User: The target is a DUF4262 domain-containing protein, possibly just one domain of it: MVPEDEIGPGFAYTIGLSHTHGASELAMFGLDVHAMHRMLNRLGAKSAAGTVLTEGQRHSDVADGHQVALRQVDLRWYRTFFGKAIGFYRRPPFPVSQVAWPDVDDRFHWEEQAEEGHRESQPQLWLPPSEHPVGTWTAEL
The starting nanobody is: QLQLVESGGGLVQAGGSMRLSCAASRNIIGFDIGWHRQAPGKQRELVAKISRGSTYYADSVKGRFTISRDNTKNTVYLQMNSLKVEDTAVYYCAALDKSEFRWYWGQGTQVTVSS

Backbone model:
């Protein structure tokens, strides 16, 4: 996992869910790395127990009092964020789902009605990089 | 548990200045702290937010409002300059604990800008 440093938000992702269970890997952005690791482990445990995690699902037993949402990651982001998973599997594509967390009113960062400040908290990795807004997560690309 | 208490609101003439304070009951390092406002008949909106290493301002207040944090006093401030009648609202302090993914709200303080 890539820990959040003291200057900005980090991200975390799983390695091994596709190998062990034929399931999507999970990625999360914009919270403290240890909090994200706990949430990804909760979802990973559901996947390991046979729950199929797919695009568009909402899960209410992962974050306290709020739902998280699953969005399928476009393969063109893999070299940007998932290099250790590429090294582990050696044969992309392995599926990756982004796990998104909402603003205080349960709006996600891609929704028109979400808090303006929430839009930069997480990337939109279901978009190809050419369509992704320029911002915090794409400034170095 | 975190408690947030707002203060500093009141009546001010247009063009004037006012500073709001949000006192937290404990250390707020690692929290995202924001000021929201709700005018009568309108949806609540984020006005300004301070995170570790960054700040955010709504377009309607950029250049007029400044958010700041004093971690030694566990307090977040909103300096509001060049106030307009449109800034009239109840202002709420809100905090996100990104380590626990938990939201906390204050009770709000009224700001009234008279022409």
């Amino acid at each position: 996992m890539v820990p959040e440093d003291e200057i900005g938000p980090g991200f975390a992702y799983t390695i091994g869910l596709s190998h062990t269970h034929g399931a999507s890997e999970l990625a999360m952005f914009g919270l403290d790395v240890h909090a994200m690791h706990r949430m990804l482990n909760r979802l990973g445990a559901k996947s390991a127990a046979g729950t199929v995690l797919t695009e568009g699902q909402r899960h209410s037993d992962v974050a306290d009092g709020h739902q998280v949402a699953l969005r399928q990651v476009d393969l063109r982001w893999y070299r940007t964020f998932f290099g250790k998973a590429i090294g582990f599997y050696r044969r992309p594509p392995f599926p990756v789902s982004q796990v998104a967390w909402p603003d205080v009113d349960d709006r996600f960062h891609w929704e028109e009605q979400a808090e303006e400040g929430h839009r930069e908290s997480q990337p939109q990795l279901w978009l190809p990089p050419s369509e992704h807004p320029v911002g915090t997560w794409t400034a170095e690309l | 548990q975190l408690q947030l208490v707002e203060s500093g609101g009141g009546l001010v003439q247009a063009g004037g200045s006012m500073r709001l304070s949000c006192a937290a009951s404990r250390n707020i390092i690692g929290f995202d702290i924001g000021w929201h406002r709700q005018a009568p008949g309108k949806q609540r909106e984020l006005v300004a937010k301070i995170s570790r290493g960054s700040t955010y301002y709504a377009d309607s207040v950029k250049g007029r409002f400044t958010i700041s944090r004093d971690n030694t006093k566990n307090t977040v401030y909103l300096q509001m300059n060049s106030l307009k009648v449109e800034d009239t609202a109840v202002y709420y302090c809100a905090a996100l604990d990104k380590s626990e993914f938990r939201w906390y709200w204050g009770q709000g303080t009224q700001v009234t800008v008279s022409s």
How does it sit on the target?

Model: Every structure and outcome here is computed, and none comes from a binding measurement. Numbering is sequential along each chain, not by an antibody scheme.

The binder's CDR3 makes most of the contacts. Its Phe101 nestles among target Leu31, Met39, Ala63, His66, Trp101 and Pro102, while its Trp103 lies against target His66, Asp103 and Val104. CDR2 meets the target loop at Glu116 and Gly117, and framework Arg44 forms a salt bridge with target Asp105.

User: What happens with alanine in place of the binder's Lys98 and methionine in place of Phe101?

Model: Predicted affinity is lower, so the starting design remains the incumbent. Lys98 touches target Leu31 and hydrogen-bonds to the backbone of target Gly30, a bond alanine's side chain cannot make. Flexible methionine may also fill the Phe101 site less well than a flat ring. The mutant cannot be placed reliably, and neither change can be blamed alone.

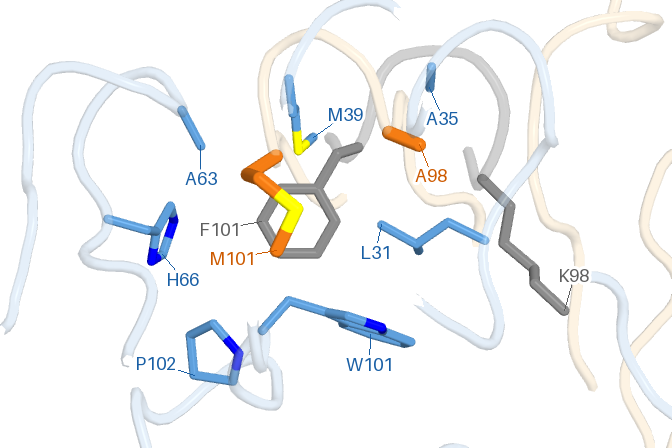
Alanine in place of Lys98 and methionine in place of Phe101 near target Leu31, Met39 and Trp101, with old side chains gray, new ones orange and target residues blue. These views use one predicted model apiece and draw its polar contacts as dashes; a bond that most other predictions lack is treated as absent in the text.

User: And tyrosine in place of Trp103?

Model: That is a large predicted gain, and the mutant becomes the incumbent. Tyrosine keeps the packing against target His66, Asp103 and Val104 and adds a hydrogen bond to the backbone of target Pro102. A ring tipped with a hydroxyl seems to suit this loop. Elsewhere, binder His36 gains a hydrogen bond to target Glu115, while binder Tyr56 loses touch with target Gly117.

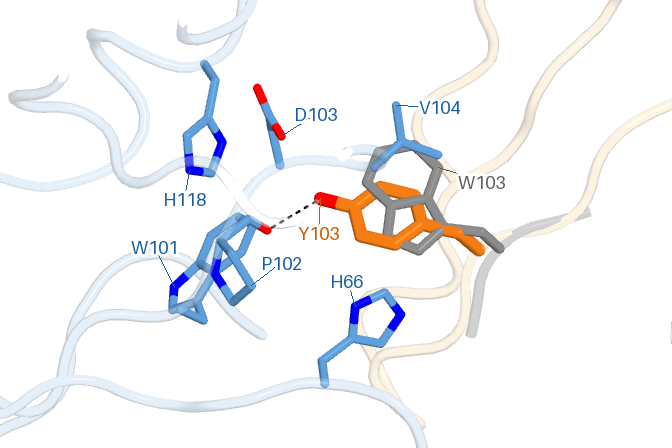
Tyrosine in place of Trp103, beside target His66, Pro102, Asp103 and Val104.

User: What about glutamine in place of Ser99 with valine in place of Phe101?

Model: This mutant comes out far behind in the prediction. In the incumbent, Ser99 rests on target Asp32 and Phe101 fills its largely hydrophobic site. Short, branched valine probably cannot span that site, but there is no dependable pose to confirm this, and glutamine may contribute.

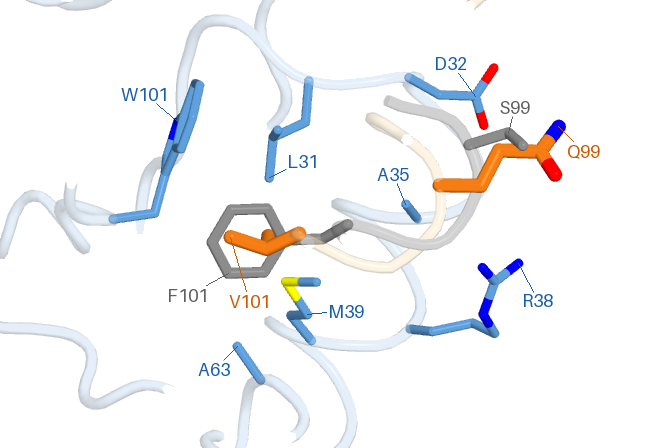
Glutamine in place of Ser99 and valine in place of Phe101, near target Leu31, Asp32, Arg38 and Met39.

User: Alanine in place of Ser99, with tryptophan in place of Tyr103?

Model: The pair gives a predicted loss. Ala99 still touches target Asp32, and its backbone bonds to target Arg38. Tryptophan keeps the ring packing but gives up the bond to target Pro102. That is the likelier cause, given the earlier comparison of these two rings.

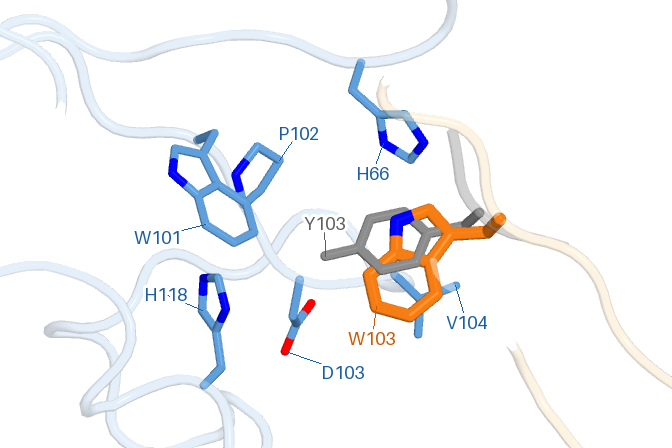
Tryptophan in place of Tyr103, with target His66, Pro102 and Val104.

User: How does valine in place of Arg52 fare?

Model: Predicted affinity is about the same, and the incumbent stays. Neither residue at this CDR2 position holds a steady contact with the target, which may be why removing the charge matters so little.

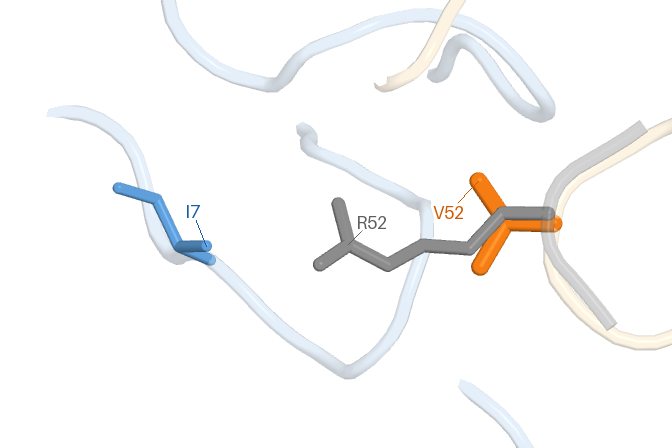
Valine in place of Arg52, with target Ile7.

User: Tyrosine in place of Phe101, together with lysine in place of Arg102?

Model: Predicted affinity is far lower, and no trustworthy pose emerges. Tyrosine brings a hydroxyl into mostly nonpolar surroundings, where burial could be costly. Lysine keeps the positive charge but may not reproduce arginine's salt bridge with target Asp64. Either change could be responsible.

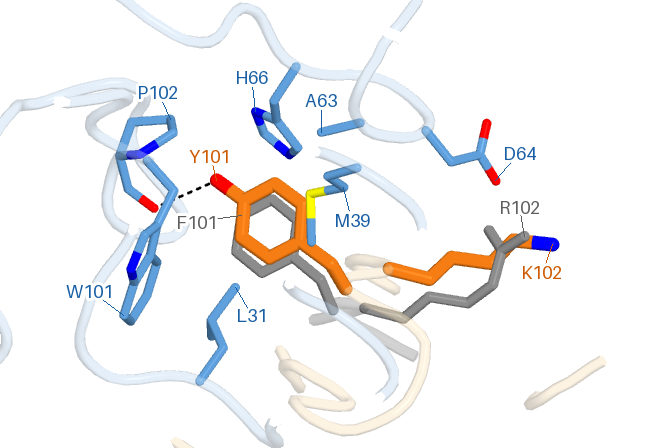
Tyrosine in place of Phe101 and lysine in place of Arg102, near target Met39, Asp64 and Trp101.

User: What does serine in place of Tyr103 do?

Model: It causes a large predicted loss, leaving the binder's placement uncertain. Serine has a hydroxyl, but is presumably too short to reach the backbone of target Pro102 or cover target His66 and Val104 as the ring does.

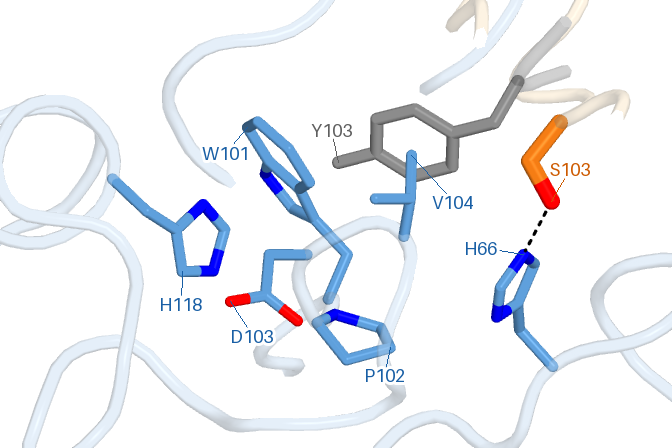
Serine in place of Tyr103, beside target His66, Pro102 and Val104.

User: And leucine in place of Lys49?

Model: The mutant comes out level in the prediction and is not kept. This CDR2 position trades a hydrogen bond to the backbone of target Gly117 for packing that extends to target His118. Binder Asp32 also gains a hydrogen bond to that histidine, so gains and losses may cancel.

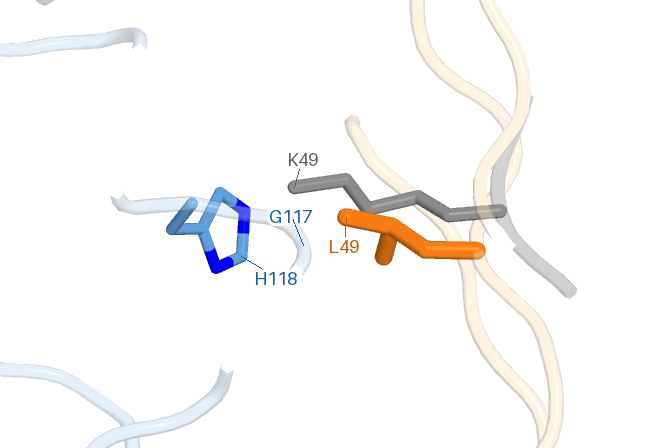
Leucine in place of Lys49, next to target Gly117 and His118.

User: Glycine in place of Ser99 and phenylalanine in place of Tyr103?

Model: Together they come out behind in the prediction. Gly99 bonds through its backbone to target Arg38 but loses the packing on target Asp32. Phenylalanine preserves the ring contacts and lacks the bond to target Pro102. This fits a useful role for tyrosine's hydroxyl, though glycine could also loosen CDR3.

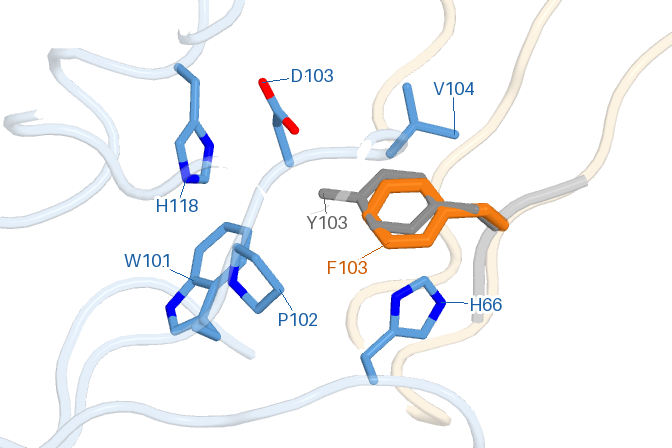
Phenylalanine in place of Tyr103, with target His66, Pro102 and Asp103.

User: What about threonine in place of Ser51 and phenylalanine in place of Tyr56?

Model: Predicted affinity is higher, and both CDR2 changes join Tyr103 in the incumbent. Position 51 has no steady target contact before or after. The ring at 56 shifts from target Glu116 to target Gly117 and Glu120. Binder Lys49 exchanges its bond to the Gly117 backbone for a salt bridge with target Glu115, and binder Leu46 gains contact with target Glu116. The binder seems to settle better against this acidic stretch, although this mutant cannot divide the credit between its changes.

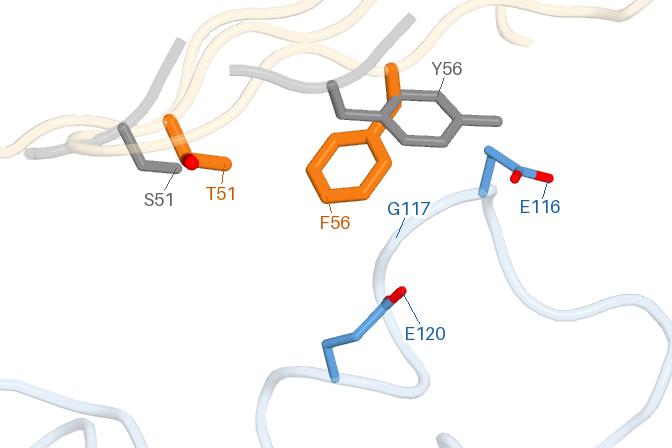
Threonine in place of Ser51 and phenylalanine in place of Tyr56, with target Glu116, Gly117 and Glu120.

User: Aspartate in place of Arg52?

Model: The prediction is essentially unchanged, so arginine stays. Position 52 still makes no lasting contact with the target, and appears to tolerate even a reversed charge.

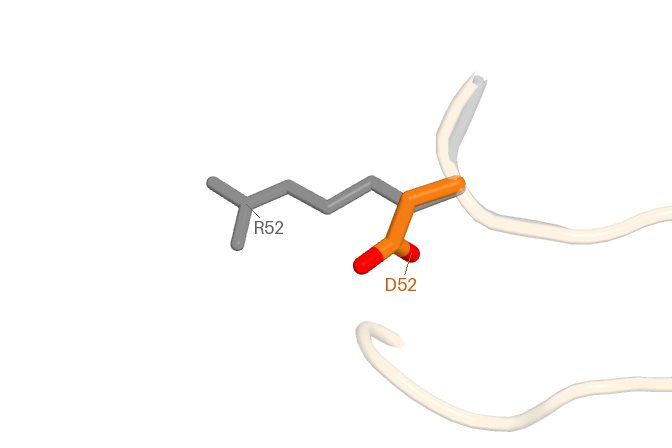
Aspartate in place of Arg52, with no target residue near enough to draw.

User: How does alanine in place of Tyr103 compare?

Model: It falls far behind in the prediction. In this incumbent, tyrosine hydrogen-bonds to the backbone of both target Pro102 and Val104. Alanine touches Val104 and makes a backbone bond to target His66, but loses those bonds and the packing on target His66 and Asp103. The disturbance seems to spread through CDR3: binder Leu96 moves from target Trp101 to Val104, and binder Lys98 and Ser99 let go of target Asp32.

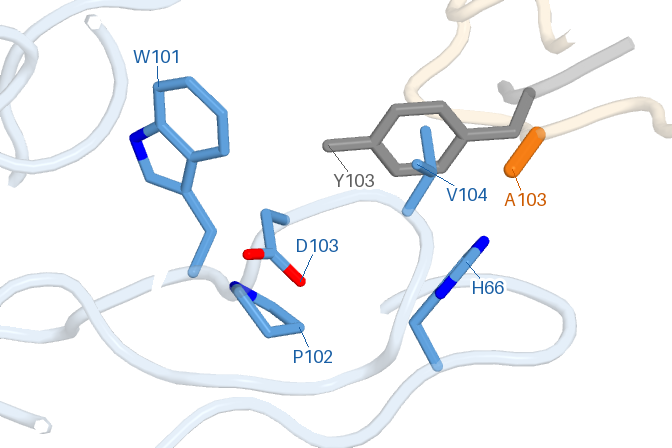
Alanine in place of Tyr103, among target His66, Trp101, Pro102 and Val104.

User: Tyrosine in place of Phe56, plus tyrosine in place of Ser99?

Model: There is no clear predicted gain or loss, and the incumbent stands. Tyr56 lies against target Glu116 and Gly117 instead of Gly117 and Glu120. Tyr99 keeps serine's contact with target Asp32 and its backbone bond to target Arg38. Either ring may serve at 56, unless the two changes offset each other, so the earlier gain cannot simply be assigned to phenylalanine.

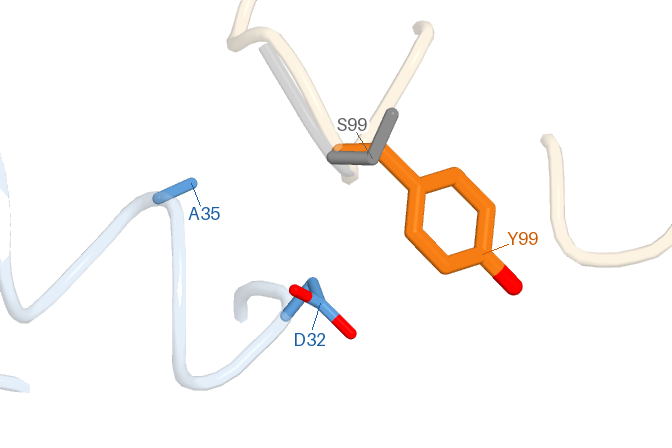
Tyrosine in place of Ser99, near target Asp32 and Ala35.

User: What of alanine in place of Ser99 by itself?

Model: Predicted affinity holds about steady, and serine is retained. Alanine still rests on target Asp32, while its backbone bond goes to target Ala35 instead of Arg38. Serine's hydroxyl looks dispensable, which supports blaming tryptophan for the earlier loss involving Ala99.

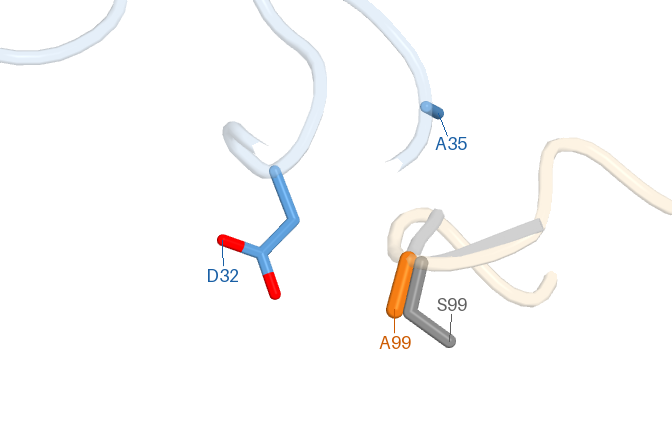
Alanine in place of Ser99, beside target Asp32 and Ala35.

User: Glutamine in place of Lys49 with threonine in place of Phe56?

Model: The result is a large predicted loss. Neutral glutamine forfeits the salt bridge with target Glu115 and only grazes target Gly117. Threonine has no steady contact where the ring meets target Gly117 and Glu120, and binder Leu46 parts from target Glu116. CDR2 appears to lose its grip, though each change's share is unknown.

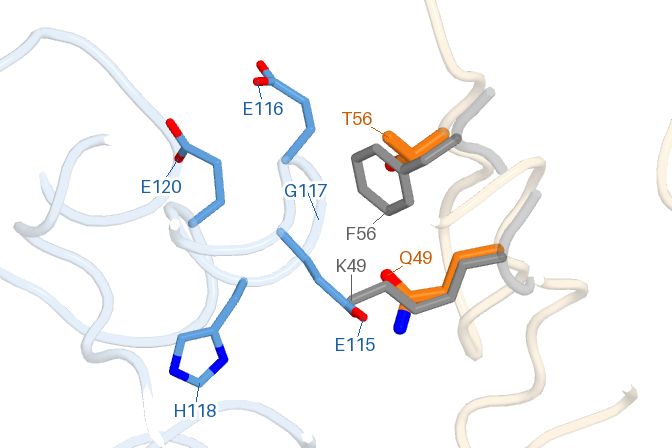
Glutamine in place of Lys49 and threonine in place of Phe56, with target Glu115, Gly117 and Glu120.

User: And phenylalanine in place of Lys98 with histidine in place of Tyr103?

Model: Predicted affinity is much lower. Phe98 lies against target Leu31 and Asp32 but lacks lysine's backbone bond to the latter. His103 hydrogen-bonds to target His66 and touches target Val104, yet loses tyrosine's bonds to the target backbone and its contact with target Asp103. Binder Leu46, Leu96 and Ser99 also shed contacts. The sensitivity of position 103 makes histidine a plausible cause, without clearing Phe98.

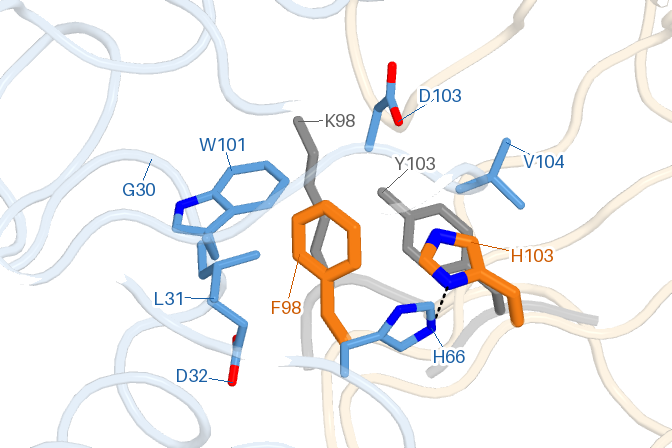
Phenylalanine in place of Lys98 and histidine in place of Tyr103, near target Leu31, Asp32, His66 and Val104.

User: Which design is best overall?

Model: It has threonine in place of Ser51, phenylalanine in place of Tyr56 and tyrosine in place of Trp103. Its predicted affinity is far higher than the starting design's, with moderate confidence in the modelled interface. Its sequence is: QLQLVESGGGLVQAGGSMRLSCAASRNIIGFDIGWHRQAPGKQRELVAKITRGSTFYADSVKGRFTISRDNTKNTVYLQMNSLKVEDTAVYYCAALDKSEFRYYWGQGTQVTVSS

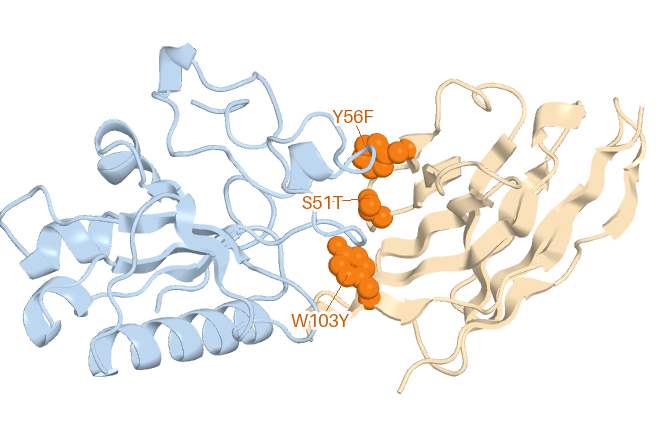
The whole final complex, with the target pale blue, the binder pale orange and side chains that differ from the start as orange spheres.

User: So what does this target want from a binder?

Model: The predictions favor an interface built around aromatic residues in CDR3. The clearest preference is tyrosine at binder position 103, whose ring covers target His66, Asp103 and Val104 while it hydrogen-bonds to the target backbone. Phenylalanine at 101 appears to suit the hydrophobic site around target Leu31, Met39 and Trp101, although every replacement there comes with a second change.

In CDR2, they favor an aromatic ring at 56, alongside Thr51, and a residue at 49 that engages the target's Glu115 to His118 stretch. Lysine supplies a salt bridge there, while leucine comes out level in an earlier design that lacks the bridge. Binder position 52 is tolerant, and 99 accepts alanine and perhaps tyrosine.

The predictions argue against shrinking Tyr103 or exchanging it for another ring, against replacing Phe101, and against removing the charge at 49 and the ring at 56 together.